# Substitutions in a minibinder directed at an NlpC/P60 domain-containing protein

A tryptophan flanked by two prolines marks the binding site on this NlpC/P60 domain-containing protein. The site also includes histidine-bearing strands and loops carrying hydrophobic residues and arginine. All structures and binding outcomes described here were computed rather than measured.

Target sequence: MTLHDRIAAEALALVGAPFRLHGRSERTGLDCVGLGALALLRAGVPVHRLPAYRLRGTAPDHAVAALREAGLLPAAEPRPGDILLVRSGPMQLHLMIETSRGLVHAHAGLGRAVLMPPPSPWPLLGRWRCAPREEGS

Starting binder sequence: MKYYELSEKSMKKIVKAMIELYGDKMSKEQMTHFLSHYAYEYILEKGEENGKEVDKKEIKKQVKRIIEIYKKLIK

Here is the predicted structure of the unmutated complex.
Amino acid sequence: MTLHDRIAAEALALVGAPFRLHGRSERTGLDCVGLGALALLRAGVPVHRLPAYRLRGTAPDHAVAALREAGLLPAAEPRPGDILLVRSGPMQLHLMIETSRGLVHAHAGLGRAVLMPPPSPWPLLGRWRCAPREEGS
Amino acid sequence: MKYYELSEKSMKKIVKAMIELYGDKMSKEQMTHFLSHYAYEYILEKGEENGKEVDKKEIKKQVKRIIEIYKKLIK
Repeated sequence: MTLHDRIAAEALALVGAPFRLHGRSERTGLDCVGLGALALLRAGVPVHRLPAYRLRGTAPDHAVAALREAGLLPAAEPRPGDILLVRSGPMQLHLMIETSRGLVHAHAGLGRAVLMPPPSPWPLLGRWRCAPREEGS
Repeated sequence: MKYYELSEKSMKKIVKAMIELYGDKMSKEQMTHFLSHYAYEYILEKGEENGKEVDKKEIKKQVKRIIEIYKKLIK
């Protein structure tokens, strides 16, 4: 199982977790940053400052910097385990996780992490991927 | 008020902006889901910025009103 497959599996396992703005716990709630950080952490990715970041309706540069500090690199072709930065509306950014079954994200209105069919209609601002490790797949 | 409360005018502006940005790209059902996410997080963030308390029932009420406005506009 590749690192990318592990990230996607951890994201899928978080479907149903409650939503909470600034939430970082599966039990008490996650927002999109919390969901992304927890999936990465459980897959064995050192996430550094990512759990401390607050995704705001600011320019994407701040969100991009947080993803790069977590060791993610830009990617083009979709793969399981990718973190997608999207514009979910005016002055609002969002993170989602690519999986083979669809896109996982923390849905505030439904109050939980959900699995959404691709493609996302939200404009994609960037796709981010962990570098592969030297371990076998 | 202790909670952040959107005016009807602000709710209409949100709905019109979302239709303009995504109306051609989403079904009615998809837009309802995406608008509910956007509006809920918008109210949470605005409440935080303005020092307002979180009342989930009140936020859900406002989101329902926003969805009603959307449905009325697309008729």

The 75-residue binder met the target mainly through helix 2, assisted by helix 1. Each mutant was made from the best design so far, the current lead, and compared with it.

## Leucine 21 to methionine and glutamate 41 to leucine

Once both substitutions were made, the binder was predicted to grip more tightly, and this mutant became the current lead. In helix 1, Met21 retained contact with target Pro90 and added Gly89. In helix 2, Leu41 kept target Phe19 and Ala108 and added Gln92, plausibly suiting this largely nonpolar patch better than a carboxylate. Elsewhere, binder Glu45 reached target Arg56, while Glu48 lost its salt bridge to target Arg54. Neither substitution could be credited alone.

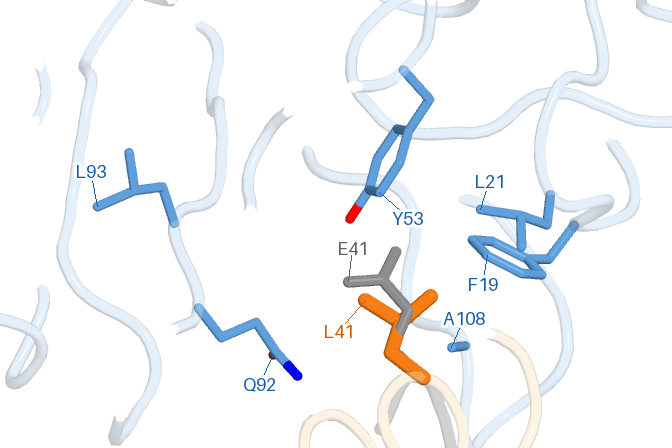
Glutamate 41 (gray, old) to leucine (orange, new), with target residues in blue, including Phe19, Gln92 and Ala108. Throughout, dashed lines are the polar contacts of just the one model drawn; the discussion ignores those that don't recur across predictions.

## Histidine 37 to valine and lysine 46 to arginine

When these helix 2 substitutions were introduced, predicted binding declined sharply. His37 had rested against target His94, His107 and Trp122 and hydrogen-bonded to the Ala108 backbone, but the mutant could not be placed reliably. Valine cannot form that side-chain bond, making it the likelier cause, since arginine preserved the existing positive charge near target Arg56.

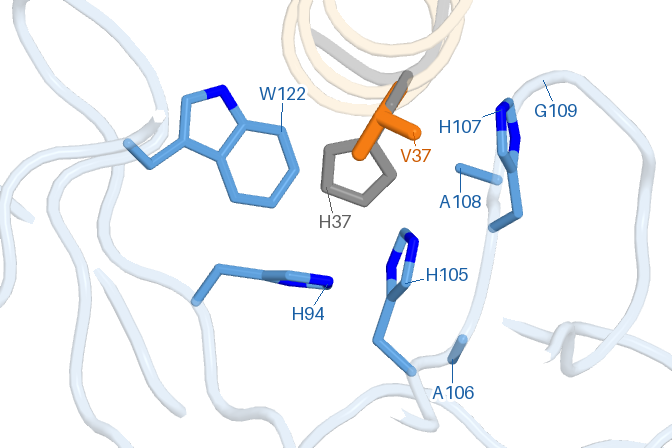
Histidine 37 to valine, with target His94, His107, Ala108 and Trp122.

## Leucine 41 to alanine and leucine 44 to lysine

Under this pair, modelled binding was far worse. The two helix 2 leucines had together covered target Phe19, Leu21, Gln92 and Ala108, and no dependable complex emerged without them. Shortening one and charging the other probably stripped away useful hydrophobic packing.

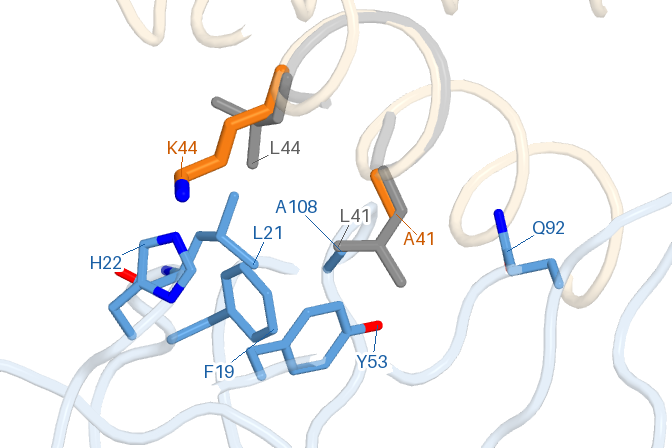
Leucine 41 to alanine and leucine 44 to lysine, overlaid on the earlier pose beside target Phe19, Leu21 and Gln92.

## Leucine 44 to phenylalanine

Once leucine 44 was changed to phenylalanine, the predicted grip was much looser. Both side chains touched target Leu21, so the contacts did not explain the loss. A rigid ring may have fitted this position poorly.

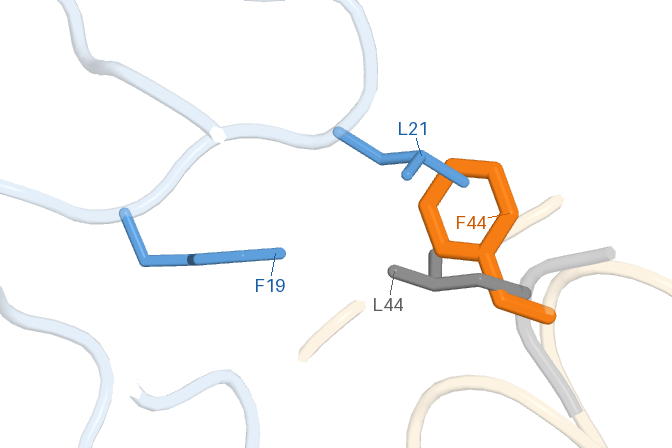
Leucine 44 to phenylalanine, with target Phe19 and Leu21.

## Glutamate 49 to lysine

When glutamate 49 to lysine was introduced into helix 2, computed binding fell steeply. A salt bridge to target Arg56 gave way to a glancing contact. Binder Glu45 also lost that arginine, and Phe34 lost target Met116. The charge reversal presumably turned attraction into repulsion.

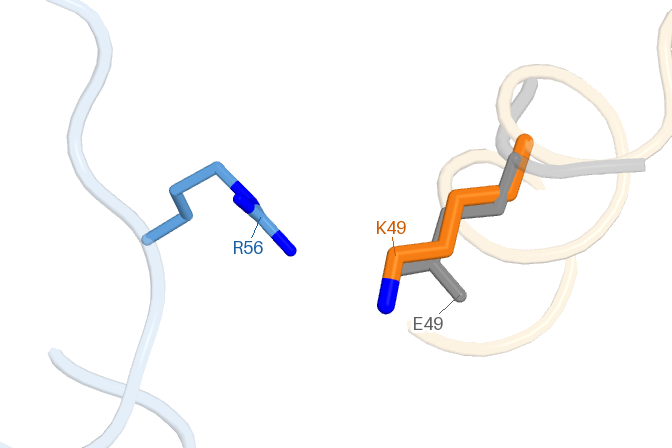
Glutamate 49 to lysine, with target Arg56.

## Glutamine 30 to lysine and leucine 41 to phenylalanine

Under these helix 2 substitutions, predicted binding was worse. Gln30 had grazed target Pro121, whereas Lys30 made no lasting contact. Phe41 kept leucine's partners and added target Leu21, and binder Leu44 reached target Phe19. The added contacts did not account for the decline, which either substitution could have caused.

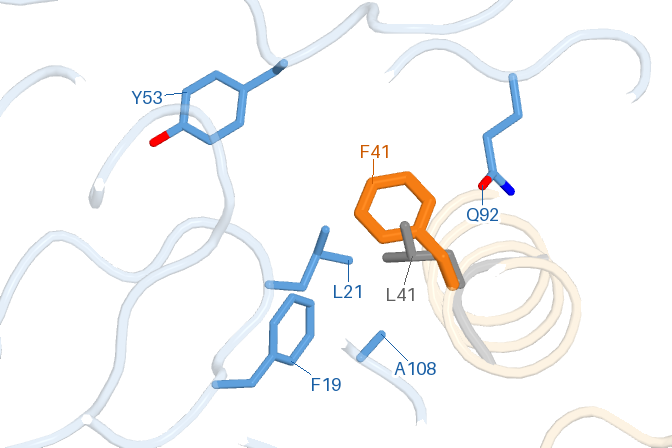
Leucine 41 to phenylalanine, with target Phe19, Leu21, Gln92 and Ala108.

## Tyrosine 22 to serine and leucine 41 to histidine

With both made, the binder was expected to grip about as tightly as the current lead, which was retained. In helix 1, Ser22 gave up tyrosine's hydrogen bonds to the target backbone at Arg87 and Gly89, along with all its packing. His41 kept leucine's partners and added target Leu21. Either the tyrosine contributed less than its contacts suggested, or the substitutions offset each other.

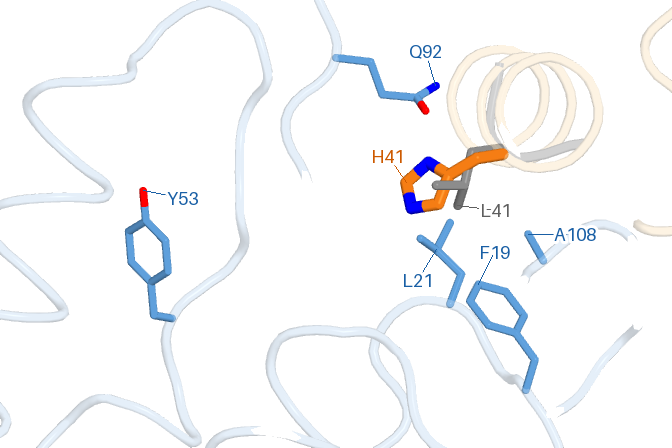
Leucine 41 to histidine, with target Phe19, Leu21, Gln92 and Ala108.

## Phenylalanine 34 to serine

When phenylalanine 34 to serine was introduced, predicted binding improved, and the mutant became the current lead. From helix 2, the ring had lain against target Met116, Pro121 and Trp122. Serine touched only Trp122 but also hydrogen-bonded to it. A small polar partner for the tryptophan, perhaps with less crowding, apparently outweighed broader nonpolar contact.

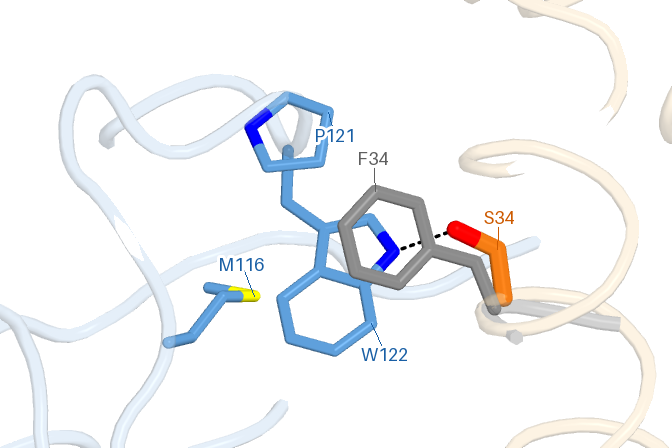
Phenylalanine 34 to serine, with target Met116, Pro121 and Trp122.

## Serine 36 to aspartate

Under serine 36 to aspartate, modelled binding was essentially unaffected. This helix 2 serine had only brushed target His107, Gly109 and Leu110. Aspartate settled against the first two and made a main-chain hydrogen bond with Gly109. The cost of desolvating its charge may have cancelled those gains, and it was not kept.

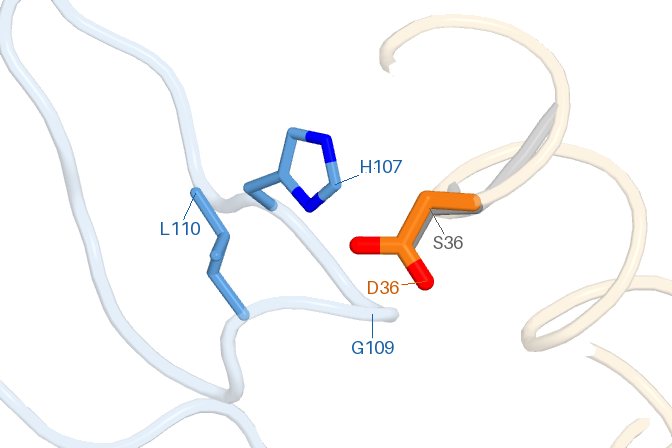
Serine 36 to aspartate, with target His107, Gly109 and Leu110.

## Tyrosine 22 to phenylalanine and tyrosine 40 to phenylalanine

Once both were made, the predicted grip was about the same, and the current lead stood. Phe22 lost the hydrogen bonds to target Arg87 and Gly89 but preserved the ring's packing. Phe40, in helix 2, still covered target Ala108 and Gly109. Both hydroxyls therefore appeared dispensable.

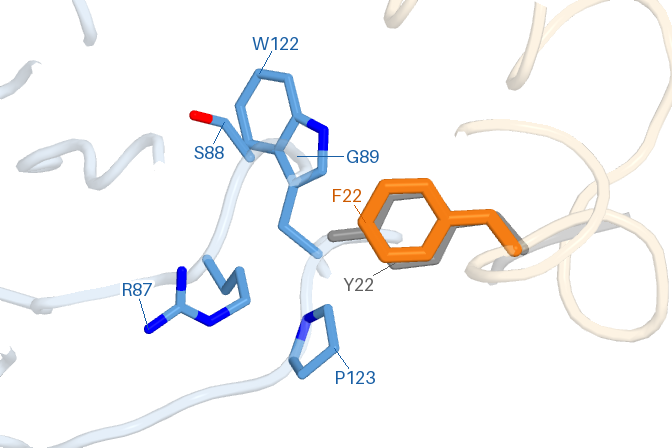
Tyrosine 22 to phenylalanine, with target Arg87, Gly89, Trp122 and Pro123.

## Histidine 37 to leucine and glutamate 45 to methionine

When this pair entered helix 2, computed binding declined severely. No trustworthy bound arrangement was found. The nonpolar replacements could supply neither His37's hydrogen bond to target Ala108 nor Glu45's salt bridge to target Arg56. The resemblance to the Val37 mutant implicated the histidine without isolating it.

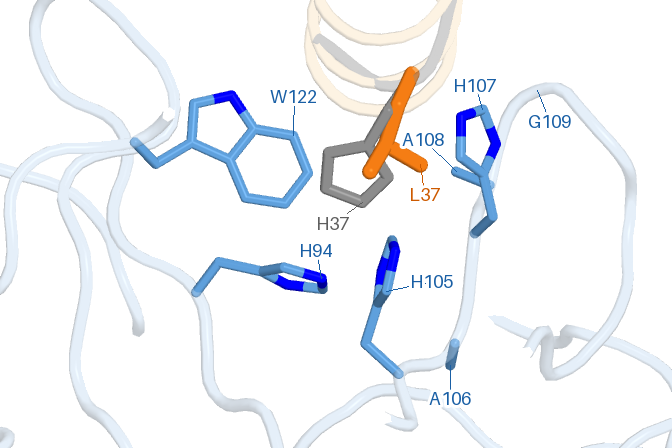
Histidine 37 to leucine, overlaid on the earlier pose beside target His94, His107, Ala108 and Trp122.

## Methionine 11 to lysine

Under methionine 11 to lysine, predicted binding was little changed, and methionine stayed. Neither side chain engaged the target from this helix 1 position, which probably explained the tolerance.

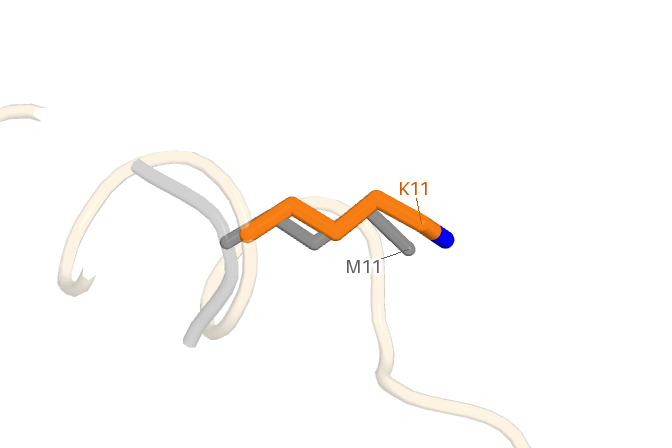
Methionine 11 to lysine, with no target residue near enough to draw.

## Methionine 18 to phenylalanine and histidine 37 to arginine

Once these substitutions were made, the binder was predicted to grip more loosely. In helix 1, Phe18 firmed up marginal contacts with target Gly89 and Pro90. Arg37 kept histidine's packing partners but hydrogen-bonded to target Gln92 and His94 instead of Ala108. Binder His33 lost its backbone hydrogen bond to target His107, and Ser34 its packing against target Trp122. The longer arginine may have displaced its neighbours, although Phe18 could also have contributed.

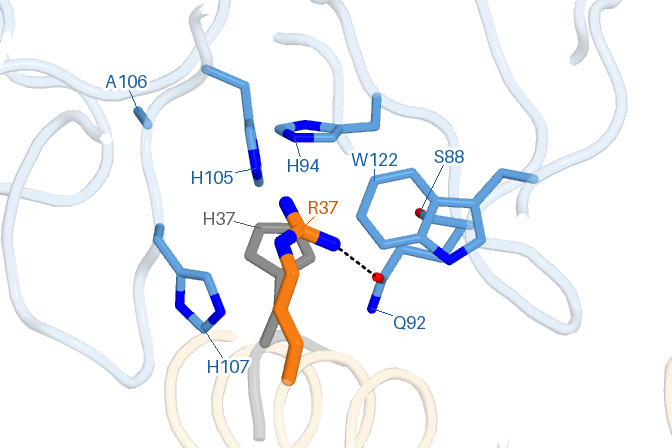
Histidine 37 to arginine, with target Gln92, His94, His107 and Trp122.

## Lysine 46 to glutamate

When lysine 46 to glutamate was introduced, modelled binding held steady, and the mutant was set aside. A like-charge pairing with target Arg56 became a salt bridge. Binder Glu45 and Glu49 already engaged that arginine, so another carboxylate may have been redundant.

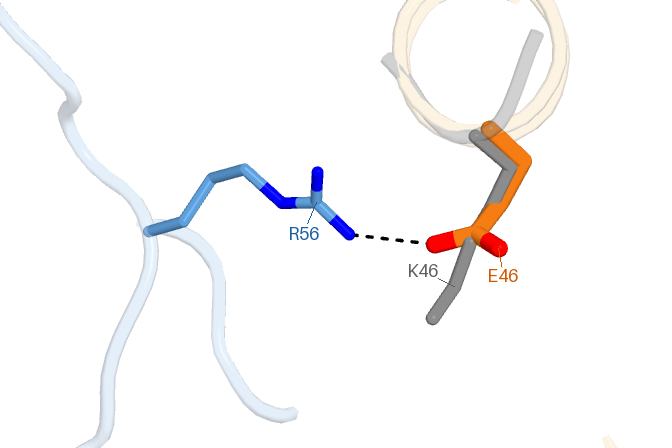
Lysine 46 to glutamate, with target Arg56.

## Glutamate 45 to valine

Under glutamate 45 to valine, computed binding was about the same, and glutamate was retained. Valine still leaned against target Arg56 but could not form the salt bridge. Binder Glu49 probably supplied enough countercharge.

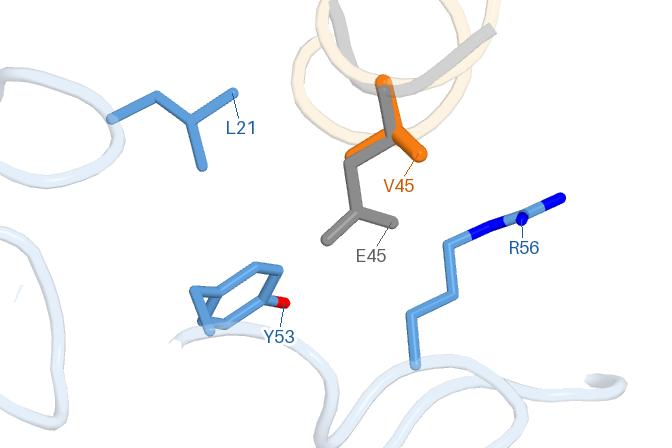
Glutamate 45 to valine, with target Leu21, Tyr53 and Arg56.

## Glutamate 5 to glutamine and lysine 52 to leucine

With both substitutions made, the expected grip roughly matched that of the current lead, and neither was adopted. These loop positions lacked persistent target contacts before and after, consistent with their charges mattering little.

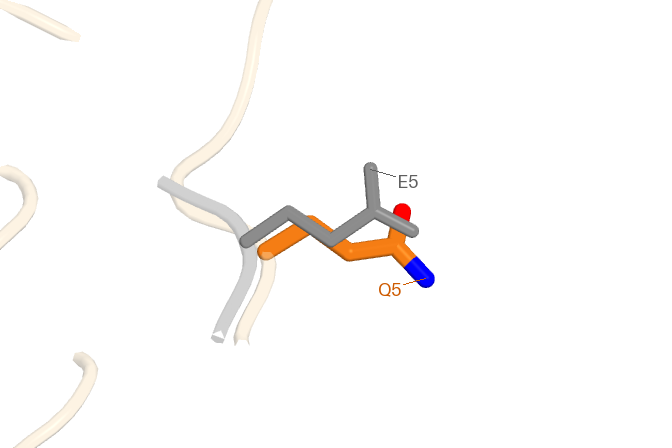
Glutamate 5 to glutamine, with no target residue near enough to draw.

## Histidine 37 to glutamine and isoleucine 59 to threonine

When these were introduced, predicted binding declined. Gln37 preserved the hydrogen bond to target Ala108 and contact with His107 and Trp122, but lost His94. Binder Tyr22 and Ser34 also stopped packing against target Trp122. Glutamine may have mimicked histidine's polarity without its shape. Position 59, in helix 3, stayed clear of the target, although threonine could have weakened the fold.

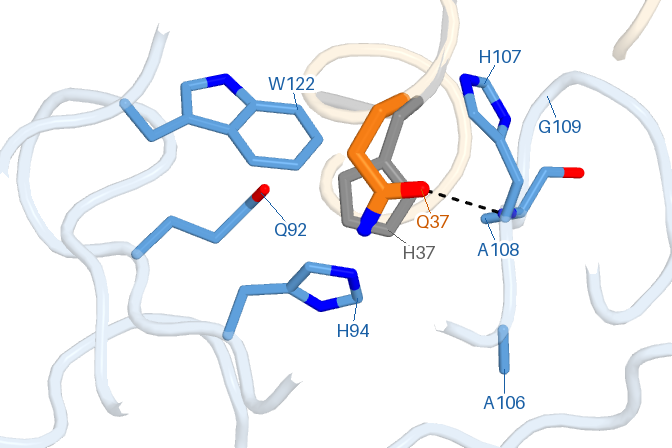
Histidine 37 to glutamine, with target His94, His107, Ala108 and Trp122.

## Methionine 1 to serine and histidine 33 to tyrosine

Under this pair, predicted binding was better, and the mutant became the current lead. In helix 2, Tyr33 kept the backbone hydrogen bond to target His107, added a hydrogen bond to His105, and nestled against both histidines, Met116 and Trp122. Binder Tyr22 lost its bond to target Gly89 and its contact with Trp122. Position 1 remained outside the interface, so the larger ring was the likelier source of the gain, though it was not tested alone.

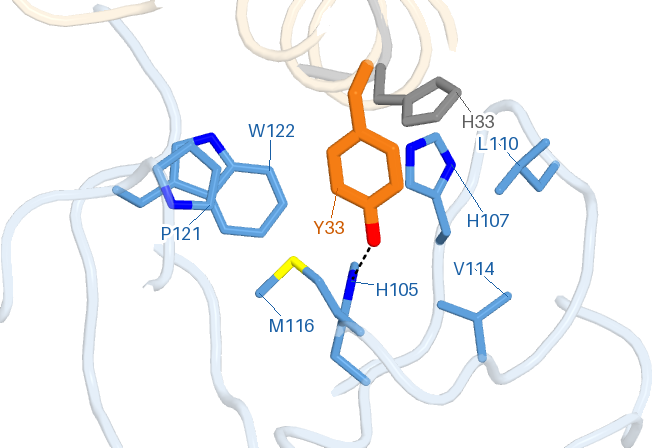
Histidine 33 to tyrosine, with target His105, His107, Met116 and Trp122.

## The resulting design

This last mutant was the best overall and was predicted to bind far better than the starting design. It carried Ser1, Met21, Tyr33, Ser34 and Leu41.

Final binder sequence: SKYYELSEKSMKKIVKAMIEMYGDKMSKEQMTYSLSHYAYLYILEKGEENGKEVDKKEIKKQVKRIIEIYKKLIK

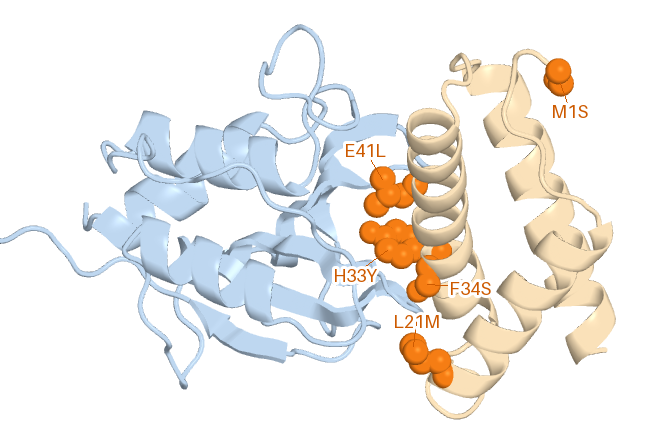
The final complex, with the target pale blue, the binder pale orange and side chains that differ from the start as orange spheres.

## What the target wants from a binder

The predictions favored an interface carried by helix 2, with tyrosine at 33, a small hydrogen-bonding residue at 34 and histidine at 37 facing the target's Trp122 and strand histidines. They also favored leucines at 41 and 44 near target Gln92 and Leu21, and an acidic residue at 49 opposite target Arg56. Helix 1 added packing around target Pro90, while the hydroxyls at binder positions 22 and 40 and extra salt bridges from 45 or 46 seemed optional.

The changes to avoid were phenylalanine at 44, lysine at 49 and the joint replacement of Leu41 and Leu44 with small and charged residues. Every mutant lacking His37 was also predicted to bind worse, particularly with a nonpolar replacement, although each carried a second substitution.